The target was ribosomal RNA small subunit methyltransferase E from Actinomycetota.

Target sequence: MDEVLRRSAAHMLTPDINDPLLSDGAIHHLDRVLRLRAGESVTATNGNGEWRQCLWTGTGLEIAGEIHHEPARDDLEISVVIPKGDRLEWMVQKLVELGVDRIRLLTSERSVVKWDDQRAAKQLDRLRRVAESAIEQSRRIWGCEIVGPKTAREVLPTIPIAEPGGREITEDDRVIAVGPEGGWTAEEVQCAKETISISRQVLRVETAAIAAVTLMAAQR

Starting nanobody, numbered sequentially along the chain: EVQLVESGGGLVQPGGSLRLSCAASGFKFLFSSMSWVRQAPGKGLEWIGRIDYQGDTSYNPSLESLVTISRDNSKNTLYLQMNSLRAEDTATYYCARSRTFRFSLQYYGNAYWGQGTTVTVSS

In silico complex, binder last:
Amino acid sequence: MDEVLRRSAAHMLTPDINDPLLSDGAIHHLDRVLRLRAGESVTATNGNGEWRQCLWTGTGLEIAGEIHHEPARDDLEISVVIPKGDRLEWMVQKLVELGVDRIRLLTSERSVVKWDDQRAAKQLDRLRRVAESAIEQSRRIWGCEIVGPKTAREVLPTIPIAEPGGREITEDDRVIAVGPEGGWTAEEVQCAKETISISRQVLRVETAAIAAVTLMAAQR
Amino acid sequence: EVQLVESGGGLVQPGGSLRLSCAASGFKFLFSSMSWVRQAPGKGLEWIGRIDYQGDTSYNPSLESLVTISRDNSKNTLYLQMNSLRAEDTATYYCARSRTFRFSLQYYGNAYWGQGTTVTVSS
């Protein structure tokens, strides 16, 4: 990670890297929450592979450096059955921090959580805001897609699943599907492209997803 | 090196249809999310839509009834089908490798955009 980026007092998403305007909420955050002084370094990113150094002016950002380009790497995807309980936002936050490029939410035969279309749209909007905050906190330059929900049967023929007894992960693995607390059905296992073993221990859904992304990111 | 090459543009009469192609190389197309954008003369970029490798699409609501995005992962090729074309659809059309989220498609580097293919809708 570039030293300017790592040492910045804040990292802010902007739709326009050539004119990095801040929302009123972002200004309030830098001014009142972080209490930055004029002249402190704030990096800006468009979430599309570009970033630059800016300076906090007390009311906005002043461009202070050239545009840097981070080359795109092959996308990493985690497909994960929506965990029961209230850990979904936390899981998304951690997955984004770990550098995943796409989070696909799934339902499966044994999953508990189901959303109608209106609830799904609201949940996706909330999770996208969580992802944006995590991008800023982790100093990411490339954004993260959040999509779904889809049924497992729709996706498993094209991707491997996390399953005990599966093969070891390799550098060619860019996507893994993680099942619900009750596991995959036998029919779902047969439907899947392959099986990959993540851990010998029984993992919670969110733990399995985090471990899978960690292993795939390490192979990059 | 990432390369995106658009083709299939040209002159078409109002009410006509056109299919654009984007040949991709230099990255793993199979696992990438892809987008189409366009730029009418003298105007800014307009997002058309996106597709991921599972076939999930999202479209600009103003264009949703007029366009269809598809992909052929075996050929590393992205497609844009356009129907019922009007003069206002005259533009240069680009494919892009990008991730759709709240700040979609305000990208000023060329590494992930093709040179475009021009569509002119005129009698």

All structures and outcomes below were computed predictions, and none was confirmed by experiment.

In round 1, D56W+Y112W gave a large predicted loss. In the starting binder, D56 in CDR2 formed a salt bridge with target R104 and lay against K150, while Y112 in CDR3 hydrogen-bonded to the backbone of target A72 and packed against W142. The variant could not be placed reliably on the target. Removing an acid beside basic residues was a plausible cost, though either tryptophan could have been responsible.

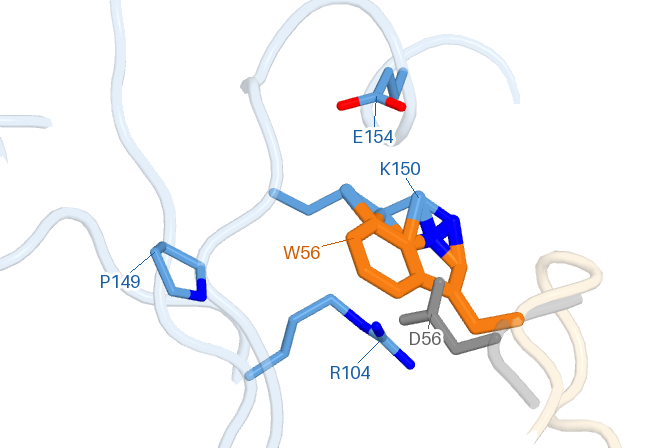
Binder swap D56W near target R104, K150 and E154, with the old side chain gray, the new one orange and target residues blue. Dashes in these pictures mark polar contacts in a single prediction; the text counts only contacts that most of the models share.

Round 2 tested F31H+Y53H+D56T, which ranked far worse than the parent, still the starting design. Binder F31 in CDR1 had rested on target V175, and binder Y53 in CDR2 had hydrogen-bonded to target E77 while packing against R102 and I159. No dependable pose emerged, so reduced hydrophobic contact could not be separated from loss of the binder's D56 charge.

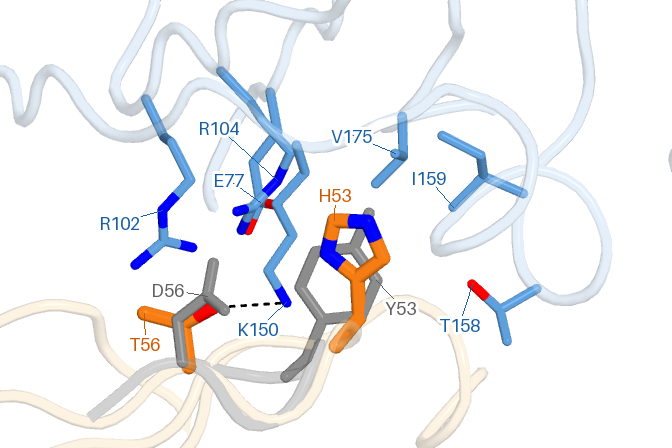
Y53H+D56T with target E77, R102, R104, K150 and I159.

With R99F+R102K+Q106Y in round 3, the modelled interaction became much weaker. In the parent's CDR3, R99 formed salt bridges with target D75 and D101, R102 paired with target E132, and Q106 grazed target P15. The variant's placement was uncertain. Lysine preserved a positive charge whereas phenylalanine did not, making R99F a reasonable but unproven suspect.

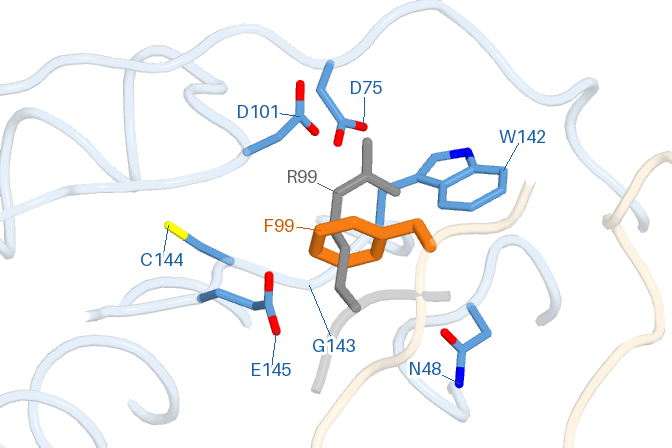
R99F among target D75, D101, W142 and E145.

D56Q+F103W, in round 4, was predicted to be very harmful. Glutamine removed the charge that had paired with target R104, and tryptophan enlarged a CDR3 side chain that had sat against target L13 and P15. No reliable complex was obtained. Another loss with a neutral residue at binder position 56 suggested that the acid mattered.

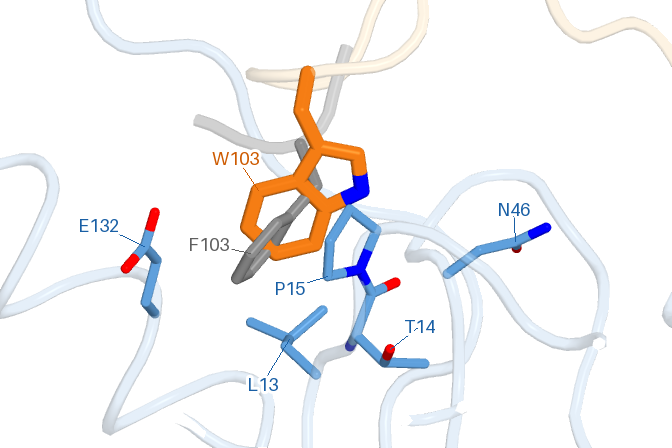
F103W beside target L13, P15 and N46.

Round 5 introduced Y53N+T100Q+G109N, a predicted gain that became the new parent. Binder N53 kept the hydrogen bond to target E77 without the ring's packing, suggesting that a small polar group sufficed there. In CDR3, position 100 exchanged a marginal contact with target E145 for one with G143, and position 109 lost its faint contact with target E50. Binder Y108 and Y112 also stopped packing on target D16 and W142, respectively. These contacts did not explain the gain.

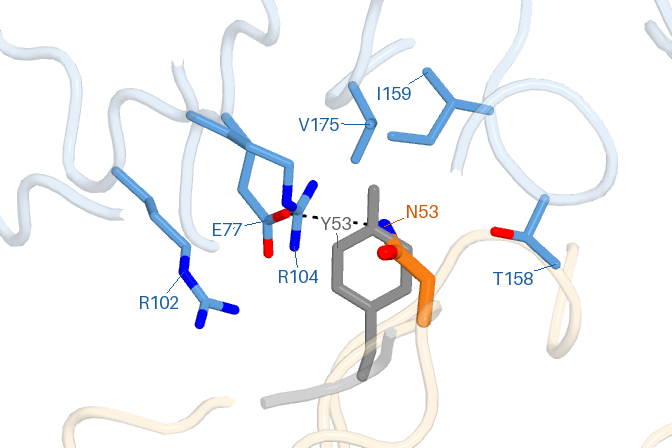
Y53N with target E77, R102 and I159.

In round 6, F31Y+Y108F left the ranking essentially unchanged and was not kept. Binder Y31 packed against target V175, which the parent's phenylalanine only brushed, and binder F101 gained contact with target I135. Neither ring at CDR3 position 108 engaged the target steadily. The added packing brought no evident net benefit.

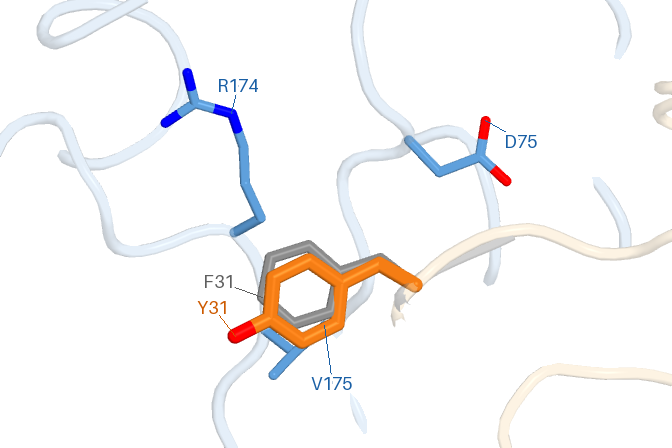
F31Y near target D75, R174 and V175, with the old binder laid onto the new pose.

The round 7 variant, D52N+Y112F, was expected to be a much weaker binder. D52 in CDR2 had formed a salt bridge with target R104, whereas binder Y112 had no stable contact in this parent. That contrast pointed to the lost charge, since asparagine is nearly the same shape as aspartate, but there was no trustworthy pose to support the inference.

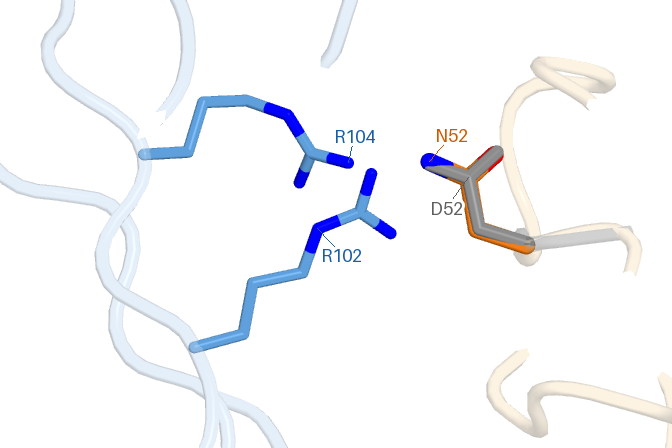
D52N beside target R102 and R104, with the variant laid onto the parent's pose.

Round 8, R97Y+S98R, produced a large predicted loss. Binder R97, at the start of CDR3, had paired with target D74, while its neighbor S98 made no lasting contact. The variant could not be positioned with confidence. An arginine one place along apparently did not substitute, perhaps because adjacent side chains often point in different directions.

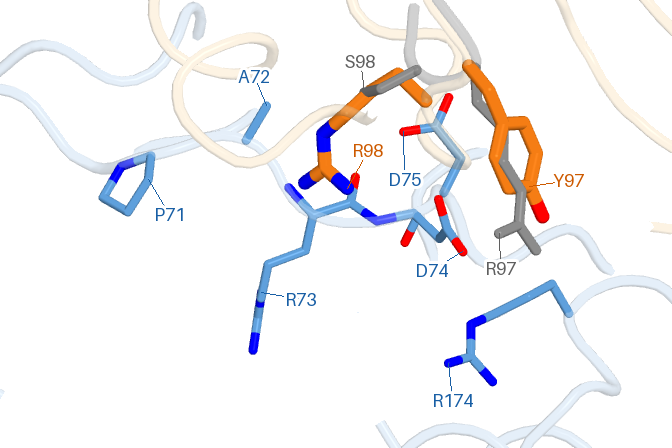
R97Y+S98R near target R73, D74 and D75, overlaid on the parent's pose.

F31Y+S104N ranked better in round 9 and was carried forward. The pose shifted, and binder position 31 went from brushing target V175 to packing against T158, I159, P160, V175 and E194. This largely nonpolar patch with a polar rim plausibly suited tyrosine. In CDR3, N104 lightly touched target N48, where serine had made no steady contact. Because F31Y had brought no gain alongside Y108F, any benefit seemed to depend on the accompanying swap or the new pose.

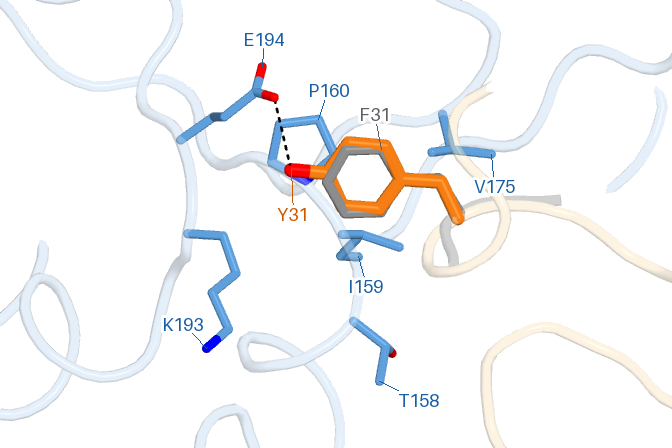
F31Y with target T158, I159, P160, V175 and E194.

In round 10, L30R+Q54F made the modelled interaction far weaker. L30 in CDR1 had packed on target T158 and K193, whereas arginine put a like charge near that lysine. In CDR2, F54 packed against target R104, V155 and I159 but lacked glutamine's hydrogen bond to T158. The binder shifted, and despite new contacts elsewhere, its K28 lost a salt bridge with target E194 and its Y31 left target T158 and I159. Either swap could have driven this.

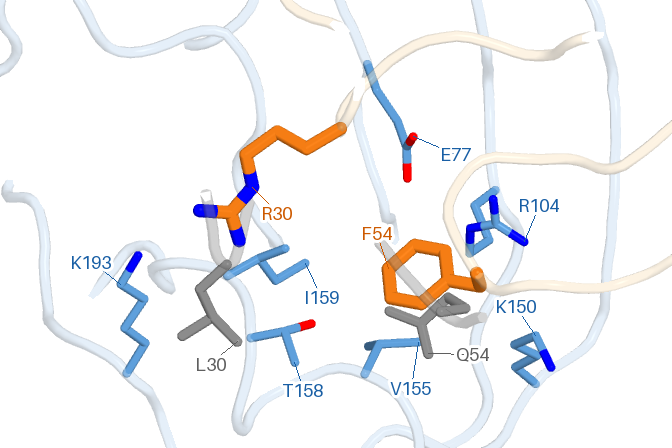
L30R+Q54F with target R104, V155, T158, I159 and K193.

N53L+R99Y+R102W ranked far worse in round 11. In the parent, N53 hydrogen-bonded to target E77, R99 formed a salt bridge with target D74, and R102 lay against target N48. Leucine could not supply that hydrogen bond, nor tyrosine that charge, but without a credible pose the cause remained unresolved.

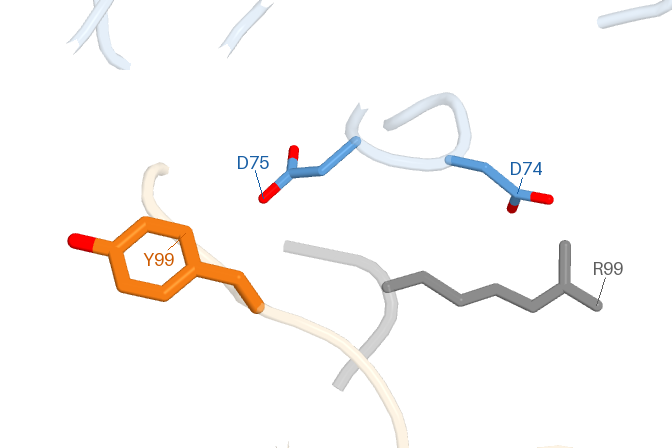
R99Y near target D74 and D75, superimposed on the parent's pose.

Round 12 combined L30R+S33T for a large predicted gain, and this variant became the parent. Binder R30 again gave up leucine's packing and sat near the like charge of target K193. T33 in CDR1 just reached target R102, where serine had no steady contact. These local changes hardly explained the result, but contacts appeared elsewhere: binder Q54 packed on target K150, binder R99 paired with target D101, and binder Y107 formed a backbone-to-backbone hydrogen bond with target A72. The branched threonine may have helped seat the loops. Since L30R was shared with round 10, the opposite outcomes pointed to a benefit from S33T, a cost from Q54F, or both.

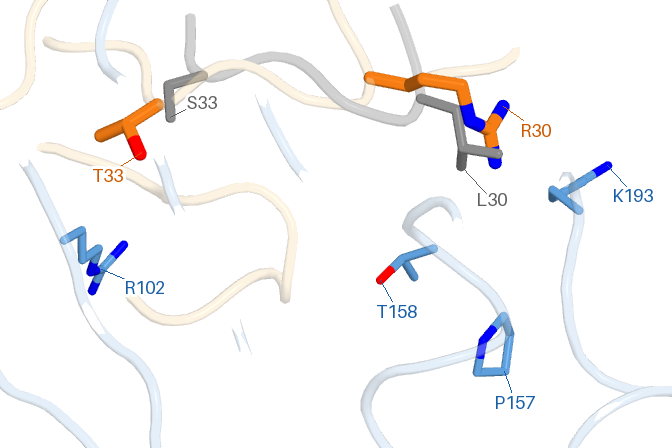
L30R+S33T with target R102, T158 and K193.

K28G+Y107H, in round 13, was predicted to be harmful. Glycine removed a CDR1 charge near target R167 and made a backbone hydrogen bond to target D74. However, Y107 in CDR3 had hydrogen-bonded to target E50 and A72 and packed on E50 and H69, whereas histidine engaged target P15 instead. In the shifted pose, binder Y31 also left target T158 and I159. These losses probably outweighed any relief of repulsion.

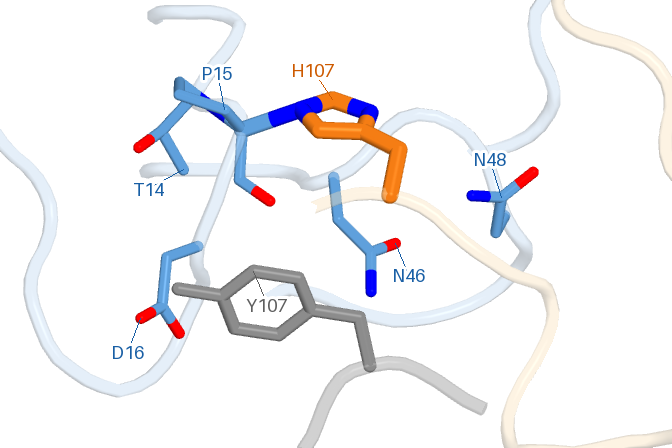
Y107H near target P15, D16 and N48, with the old binder laid onto the new pose.

In round 14, D56E+R99S weakened the modelled interaction. Binder E56 preserved the salt bridge that aspartate now made with target K150. Binder S99 only hydrogen-bonded to target D75, whereas arginine had paired with D75 and D101 and reached the backbones of D101 and G143. Binder Q54 and Y107 also lost contact with target K150 and E50, respectively. Removing the long, charged arginine seemed the likelier cause.

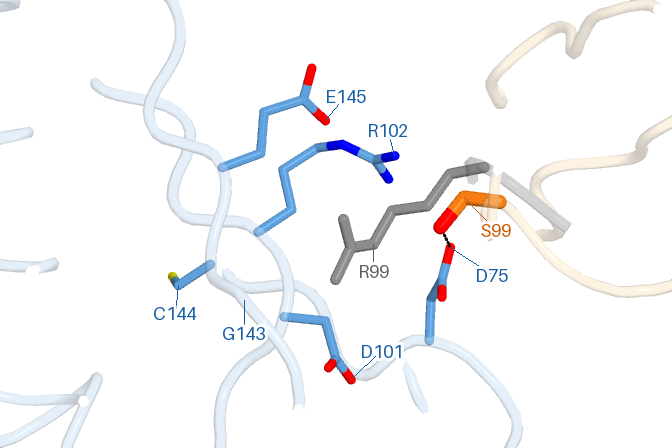
R99S among target D75, D101, G143 and E145.

Round 15 tested R30S+Y31W+N104D, which was expected to be a weaker binder than the parent. Serine removed the like charge near target K193 and only skimmed T158. Tryptophan kept the packing on target P160 and V175, but lost tyrosine's contacts with T158 and I159 and its hydrogen bond to E194. Binder D104 lost asparagine's slight contact with target E50, possibly through repulsion, and binder Y107 lost its hydrogen bond to that same acid. No single swap could be blamed.

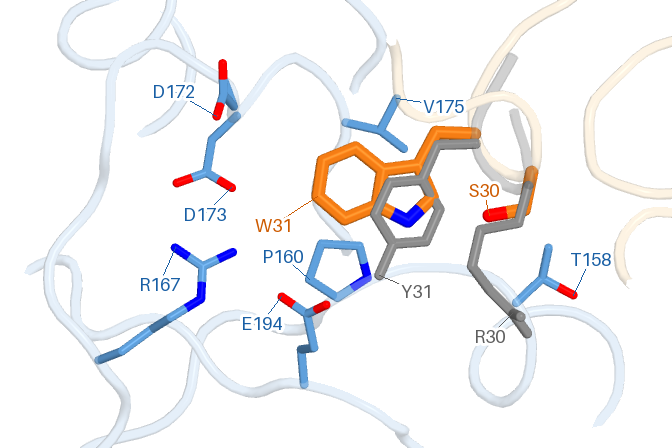
R30S+Y31W with target T158, P160, V175 and E194.

The best design came from round 12 and carried L30R+F31Y+S33T+Y53N+T100Q+S104N+G109N. It ranked far better than the start, and its interface was predicted with confidence.

Final sequence: EVQLVESGGGLVQPGGSLRLSCAASGFKFRYSTMSWVRQAPGKGLEWIGRIDNQGDTSYNPSLESLVTISRDNSKNTLYLQMNSLRAEDTATYYCARSRQFRFNLQYYNNAYWGQGTTVTVSS

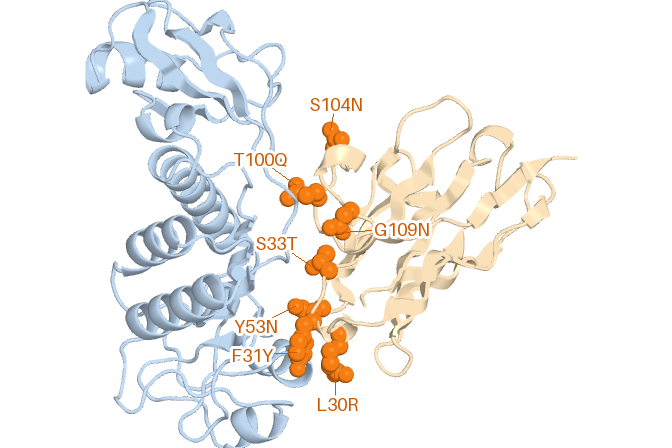
The final complex, with the target pale blue, the binder pale orange and side chains that differ from the start as orange spheres.

Overall, the predictions favored matching charges on both sides of the site, although no swap was tested alone. Acids at binder positions 52 and 56 met target R102, R104 and K150, while arginines at 50, 97 and 99 met target E145, D74 and the D75/D101 pair, respectively. Tyrosines combined packing with hydrogen bonding, at binder position 31 on the target patch around I159, V175 and E194, and at 107 beside target E50 and H69. Amides at binder positions 53 and 54 supplied hydrogen bonds to target E77 and T158, and threonine at 33 accompanied the largest predicted gain.

The predictions disfavored variants that neutralized binder D52, D56, R97 or R99, put an aromatic ring at 54, or replaced Y31 or Y107. Every variant with an added tryptophan also ranked worse. Like charges near binder positions 28 and 30 were tolerated, so preserving the salt bridges and tyrosine contacts appeared to matter more than removing every possible repulsion.